# Designing a minibinder against ribosomal protein bL21

The target is large ribosomal subunit protein bL21 from a Planctomycetota bacterium.

Target sequence: MYAVIQDRNRQYKATAGERLTLDRAEHEVGATFEMPVLLVSDGATVKVGAPFVAGAKAVCKVVSHTRGDKITVGKFKRRKHMTNRRKGFRAELTVIEVVSINA

Starting binder sequence: GPEDDYEVRLEVNPVRDSDGEERALAELELRRKRLGRPTTLFVLLPPDASRDEARRAVARKQYNMIRSDPDAAALRILERLMQ

Structure prediction before any mutation:
């Protein structure tokens, strides 16, 4: 059984006991919080929310805050007095554990 | 290129909704091959949607949701998948 949650601009497949990596959240490490769910599936049958499934929540716990891998953004071009440089970016992220899906 | 650093997974599975109606549940996942975070989206479609129709529908929706994301490689992959 899993639930689909949406946080900001992303959706996630939430399964009890598994971890998800969200965009940086304001919750402290160790904090527990609930997220509304868009869909609950047992694999063959789905409950679809409008937009949220009534009476269903994903219970989550903050595991850590971290940064994502460095990625290149924008275009680089060589200047006559500089070496080639790439602009790097690392997303601020929050790892959570899905404690339970209460559906 | 940077697209070579991604894995793309599309699953389209038959499901039934709570009214007993058949649907196709499409899941598109983009994962940077190393330790990158996957980007995933789910779309419910009519049960007779082809795999190509499902791919384009989910890719379009995901593109629109993340277009402000600084990951240009993911956006280019989604543009191709929408074709």
């Amino acid at each position: 059984m899993y639930a689909v949650i949406q946080d900001r601009n992303r959706q996630y497949k939430a399964t009890a006991g598994e971890r998800l990596t969200l965009d940086r959240a304001e919750h402290e490490v160790g904090a527990t919080f609930e997220m509304p769910v868009l869909l609950v599936s047992d694999g063959a049958t789905v409950k679809v929310g409008a937009p949220f499934v009534a009476g269903a929540k994903a219970v989550c716990k903050v595991v850590s805050h971290t940064r994502g891998d460095k990625i290149t953004v924008g275009k680089f071009k060589r200047r006559k007095h500089m070496t080639n440089r790439r602009k790097g970016f690392r997303a601020e992220l929050t790892v959570i554990e899905v404690v339970s899906i209460n559906a | 290129g940077p697209e070579d650093d991604y894995e793309v997974r599309l699953e389209v599975n038959p499901v039934r909704d709570s009214d007993g109606e058949e649907r196709a549940l499409a899941e598109l996942e983009l994962r940077r091959k190393r330790l990158g975070r996957p980007t995933t989206l789910f779309v419910l479609l009519p049960p007779d949607a082809s795999r190509d129709e499902a791919r384009r529908a989910v890719a379009r929706k995901q593109y629109n949701m993340i277009r402000s994301d600084p990951d240009a490689a993911a956006l280019r992959i989604l543009e191709r998948l929408m074709q």

All structures and binding effects described here are computed predictions, not experimental measurements.

## The binder surface facing target Asp69 and Gln11

The starting design is the first template, the design on which edits are made. Its loop residue Leu35 only grazes target Asp69. What happens with isoleucine in place of Leu35?

The variant ranks about the same, so the template stays. Isoleucine sits more closely against Asp69, but a hydrocarbon side chain probably gains little from a charged neighbor.

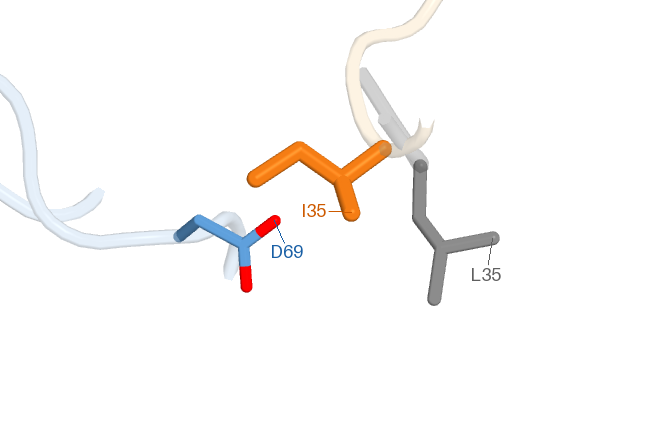
Isoleucine in place of Leu35 beside target Asp69, with the old side chain gray, the new one orange and the target residue blue. Dashes in these pictures mark polar contacts in a single prediction; the text counts only contacts that most of the models share.

Binder Leu41, in the third strand, rests against target Gln11. How does phenylalanine in place of Leu41 fare?

Predicted binding is essentially unchanged, and leucine is kept. The ring reaches target Arg10 as well as Gln11, while binder Arg37 loses contact with target Leu93. The gain and loss may cancel.

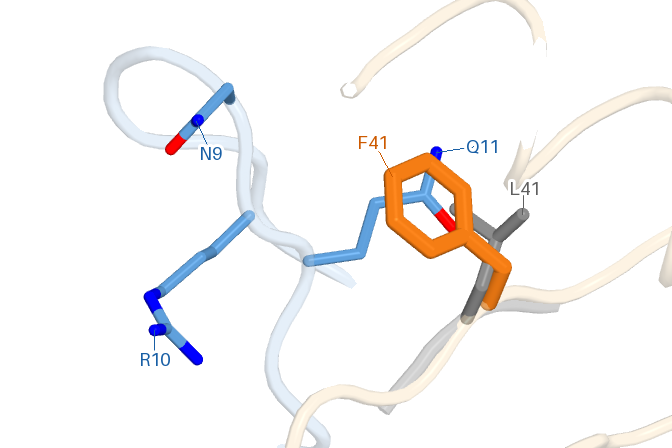
Phenylalanine in place of Leu41, with target Asn9, Arg10 and Gln11.

What about alanine in place of Leu41, the same neighbor of target Gln11?

This edit is predicted to stabilize the complex, and the variant becomes the template. Alanine hardly reaches Gln11, but binder Met65 now lies against that residue. Less favorably, binder Arg9 approaches the like-charged target Lys13, and binder Arg37 loses its hydrogen bond to the backbone of target Thr21. A small side chain may let the surfaces settle together in a way that neither leucine nor phenylalanine allows.

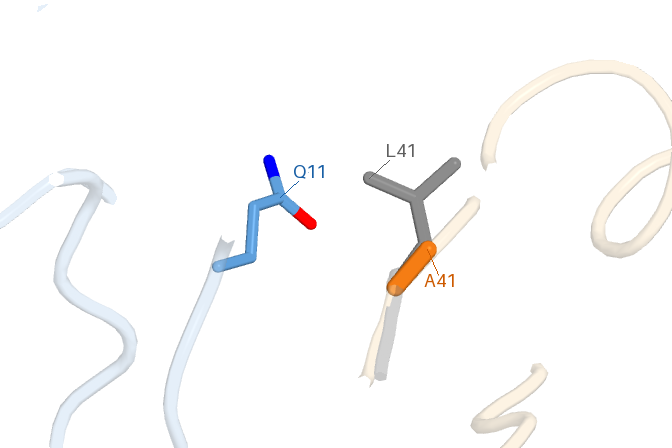
Alanine in place of Leu41, with target Gln11.

In this template, Arg32 of the second strand lightly brushes target Asp69, Lys70 and Ile71. What follows from glutamine in place of Arg32?

The variant ranks worse and is dropped. Glutamine has no lasting target contact, and binder Asp71 parts from target Ile71. Binder Arg34 gains a salt bridge to target Asp69, and binder Leu35 meets target Gly68, but these do not compensate. Arginine's length or charge may help position this region.

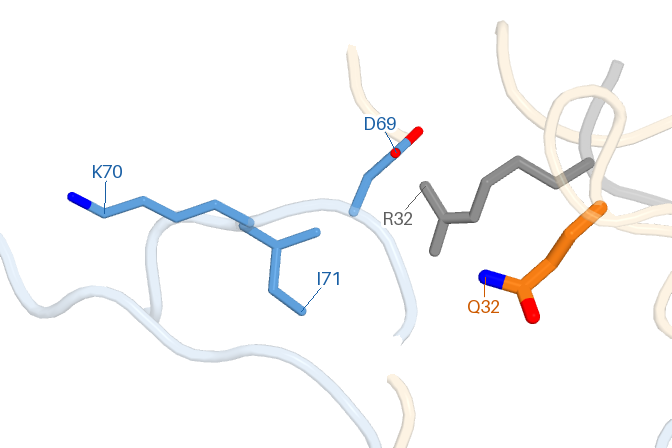
Glutamine in place of Arg32, with target Asp69, Lys70 and Ile71.

Binder Leu35 still only skims target Asp69. With Ala41 present, what does isoleucine in place of Leu35 do?

The ranking again holds level, and leucine remains. Isoleucine makes the same closer contact with Asp69, which seems to be worth little in either background.

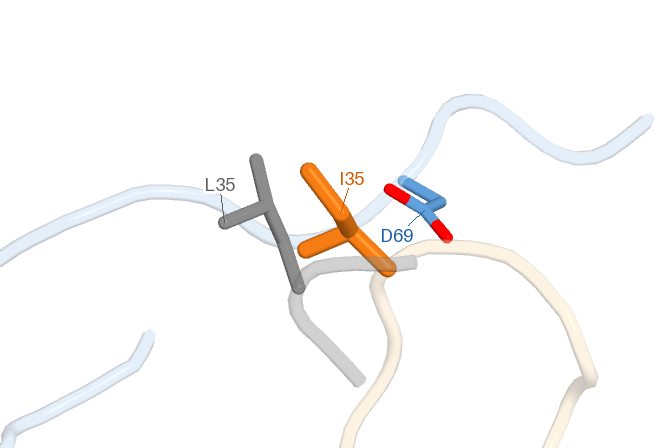
Isoleucine in place of Leu35, with target Asp69.

Binder Thr40, in the third strand, makes only glancing contact with target Gln11. How does valine in place of Thr40 compare?

It is an equally good predicted binder and is not adopted. Valine, which suits strands, contacts target Val4 and Gln11 and pairs backbone to backbone with Gln11. Binder Leu25 reaches target Leu39, and binder Glu27 hydrogen bonds to target Tyr2. Losses may offset this: binder Thr39 gives up its hydrogen bond to target Arg10, and binder Phe42 loses its backbone bond to Gln11 and its contact with target Lys13.

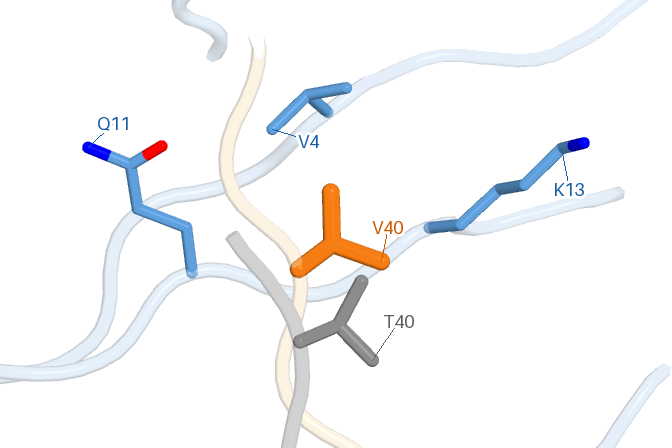
Valine in place of Thr40, with target Val4, Gln11 and Lys13.

## Binder strand positions 22 and 44

Binder Glu22, in the second strand, has no consistent contact with the target. What is the effect of proline in place of Glu22?

The edit is predicted to destabilize the complex and is discarded. Proline also stays clear of the target. Binder Leu44 loses contact with target Val48, although binder Arg34 gains contact with target Asp69. Proline restricts the backbone and lacks an amide hydrogen, so it may distort the sheet that presents the binding residues.

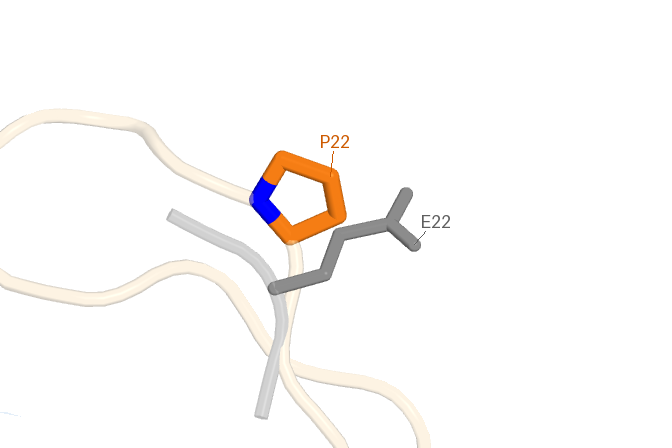
Proline in place of Glu22, with no target residue near enough to draw.

Binder Leu44, in the third strand, lies against target Val48. What comes of tryptophan in place of Leu44?

The variant is a far poorer predicted binder, so leucine stays. Tryptophan touches target Leu39 as well as Val48, and binder Leu35 gains a backbone hydrogen bond with target Asp69, but binder Val15 separates from target Ala44. The bulky ring may disturb the neighboring fit, though the contacts alone do not explain so large a drop.

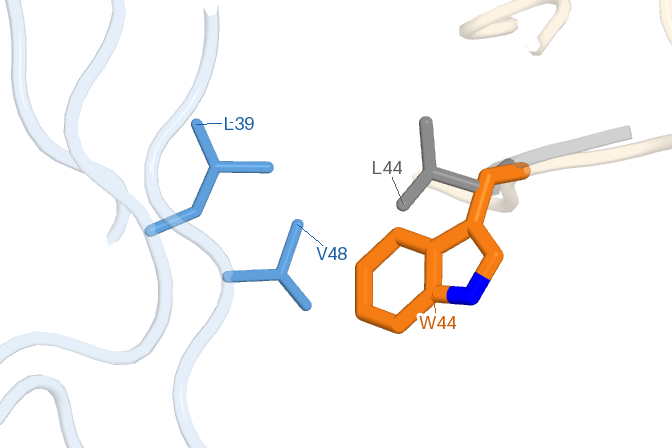
Tryptophan in place of Leu44, with target Leu39 and Val48.

## The binder helices and their connecting loop

Binder Ile66, in the first helix, leans on target Arg10. Does leucine in place of Ile66 change the prediction?

The ranking is about the same, and the template is retained. Leucine keeps the Arg10 contact, suggesting that either branching pattern can lie along the arginine's hydrocarbon stem.

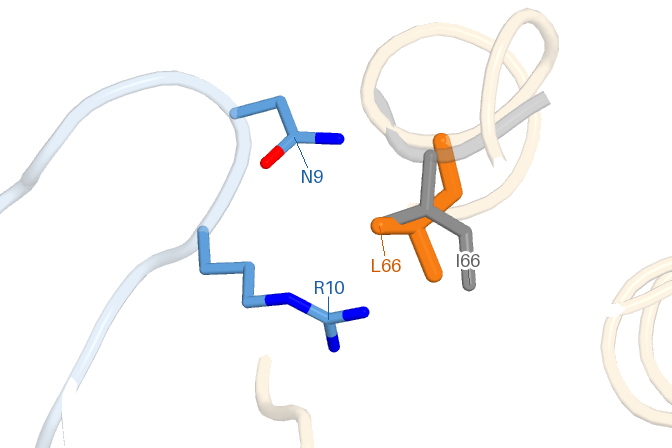
Leucine in place of Ile66, with target Asn9 and Arg10.

Binder Pro70, between the helices, sits against target Phe89. How does isoleucine in place of Pro70 rank?

It ranks worse and is set aside. Isoleucine still meets Phe89, so the contacts offer no explanation. Proline's rigid ring may hold the loop in a useful shape.

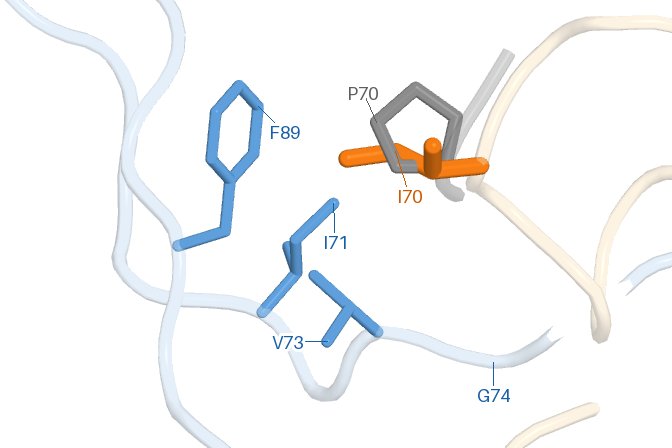
Isoleucine in place of Pro70, with target Ile71, Val73, Gly74 and Phe89.

Binder Ala72, in the second helix, just reaches target Gly74. What happens with methionine in place of Ala72?

Predicted stability is much the same, and alanine is kept. Methionine finds no regular partner on the target, perhaps because it points away. A new salt bridge between binder Arg34 and target Asp69 brings no evident benefit.

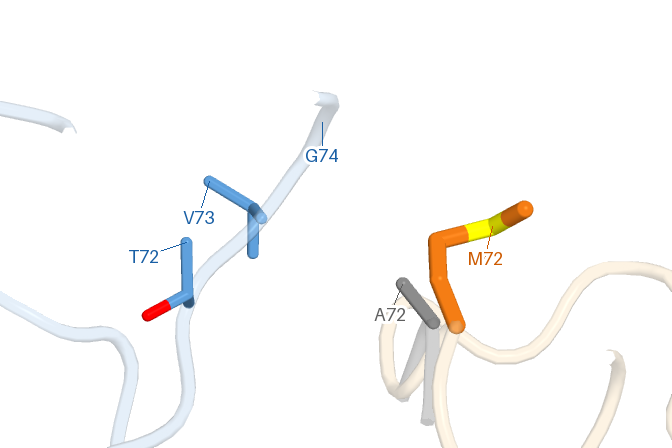
Methionine in place of Ala72, with target Thr72, Val73 and Gly74.

## Binder strand positions 42 and 32

Binder Phe42 lies against target Val4 and Lys13, and its backbone hydrogen bonds to target Gln11. What does aspartate in place of Phe42 do?

The variant ranks far worse and is rejected. The prediction cannot place the binder reliably, so no new contacts can be described. A short, charged side chain probably cannot replace the ring's nonpolar surface beside Val4, even with a lysine nearby.

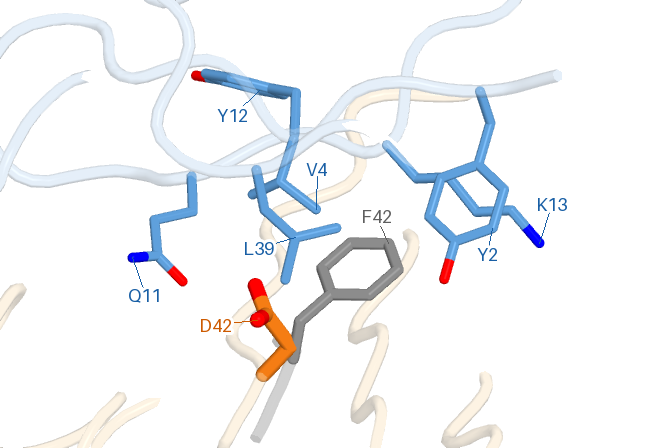
Aspartate in place of Phe42, with target Tyr2, Val4, Gln11, Tyr12, Lys13 and Leu39.

Binder Arg32 remains in faint contact with target Asp69, Lys70 and Ile71. How does methionine in place of Arg32 fare?

The result is a poorer predicted binder, and arginine stays. Methionine makes no persistent target contact, binder Pro70 leaves target Phe89, and binder Asp71 again leaves target Ile71. Since both glutamine and methionine are uncharged and shorter, arginine's charge or reach may be what keeps this region aligned.

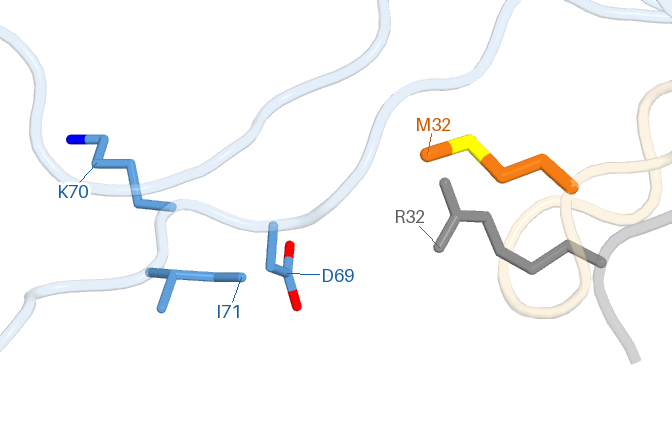
Methionine in place of Arg32, with target Asp69, Lys70 and Ile71.

## Binder loops and the third strand

Binder Pro38, in the loop before the third strand, has marginal contact with target Tyr12. What results from asparagine in place of Pro38?

The variant ranks better and becomes the template, with Ala41 carried along. The Asn38 backbone hydrogen bonds to target Arg10, binder Leu25 meets target Leu39, and binder Glu27 trades its salt bridge with target Lys13 for packing and a hydrogen bond with target Tyr2. Binder Arg9 is no longer close to the like-charged Lys13, while binder Thr39 loses its bond to Arg10.

Removing proline may free the backbone to align with the target, so the benefit need not be specific to asparagine. The Leu25 and Glu27 gains also appeared with valine at binder position 40, without improving the ranking.

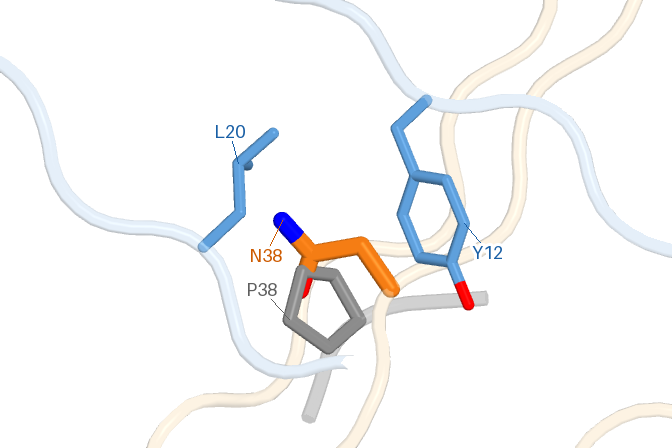
Asparagine in place of Pro38, with target Tyr12 and Leu20.

Binder Arg67, just past the first helix, has no stable partner on the target. What is predicted for lysine in place of Arg67?

The ranking hardly moves, and the edit is not kept. Lysine likewise makes no sustained contact, and preserving the positive charge probably leaves its surroundings undisturbed.

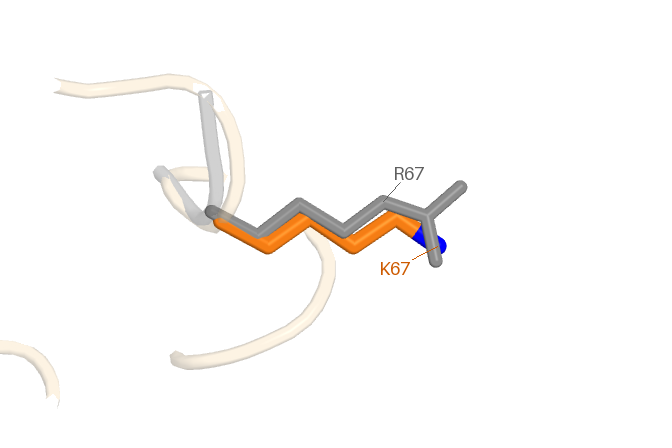
Lysine in place of Arg67, with no target residue near enough to draw.

Binder Thr40 now pairs backbone to backbone with target Gln11 and rests against both Gln11 and target Tyr12. In this setting, what does valine in place of Thr40 do?

The variant ranks about level, so threonine remains. Valine keeps those contacts and adds target Val4 and Lys13. Binder Glu27 regains its salt bridge to Lys13, and binder Arg37 and Thr39 reach Tyr12. However, binder Arg37 and Asn38 lose their backbone bonds to target Arg10, and binder Pro70 loses target Phe89. The exchanges again appear to balance.

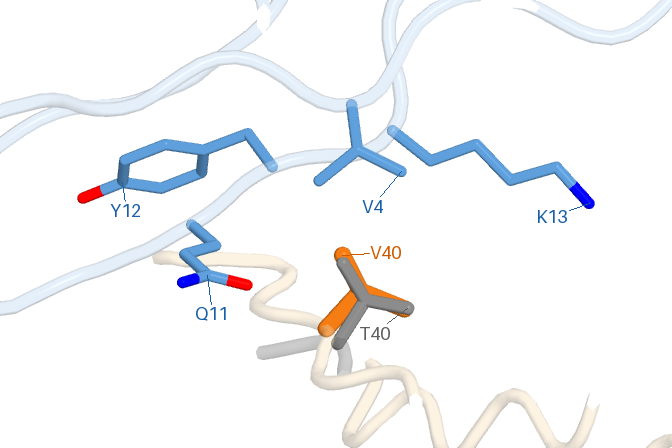
Valine in place of Thr40, with target Val4, Gln11, Tyr12 and Lys13.

## The whole interface

The best design carries alanine in place of Leu41 and asparagine in place of Pro38. It ranks far better than the starting design, and its interface is predicted with confidence.

Final binder sequence: GPEDDYEVRLEVNPVRDSDGEERALAELELRRKRLGRNTTAFVLLPPDASRDEARRAVARKQYNMIRSDPDAAALRILERLMQ

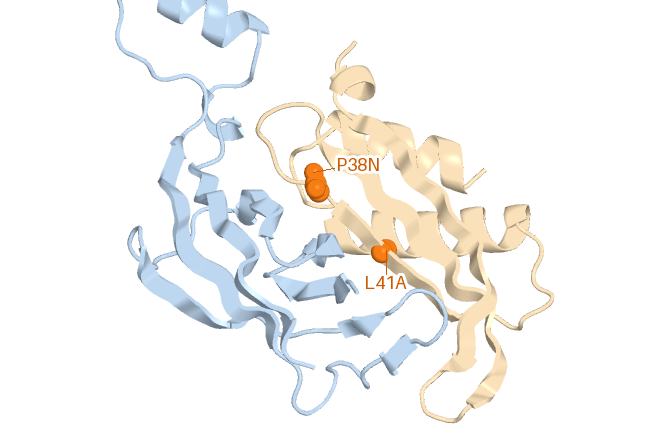
The final complex, with the target pale blue, the binder pale orange and the changed side chains, Asn38 and Ala41, as orange spheres.

The predictions favor a binder that engages this target through its backbone. Binder Arg16 pairs with target Ala44 and Val46, and binder Ser18 with Val46. Further along, the backbones of binder Arg37 and Asn38 bond to target Arg10, and binder Thr40 pairs with target Gln11. This stretch does best with asparagine rather than proline at 38 and a small side chain at 41, while 40 accepts threonine or valine.

The modelled interface also covers the target's nonpolar Val4, Leu38, Leu39, Val46 and Val48, using binder Val15, Leu25, Phe42 and Leu44. The edits support a hydrophobic residue such as phenylalanine at 42 and a moderately sized one at 44. Salt bridges join binder Arg37 to target Asp23 and binder Asp69 to target Arg10, though no edit tests them.

Elsewhere on the binder, the predictions favor keeping arginine at 32 and proline at 70. They argue against aspartate at 42, tryptophan's bulk at 44 and proline within the strand at 22, and they do not reward added contacts for their own sake.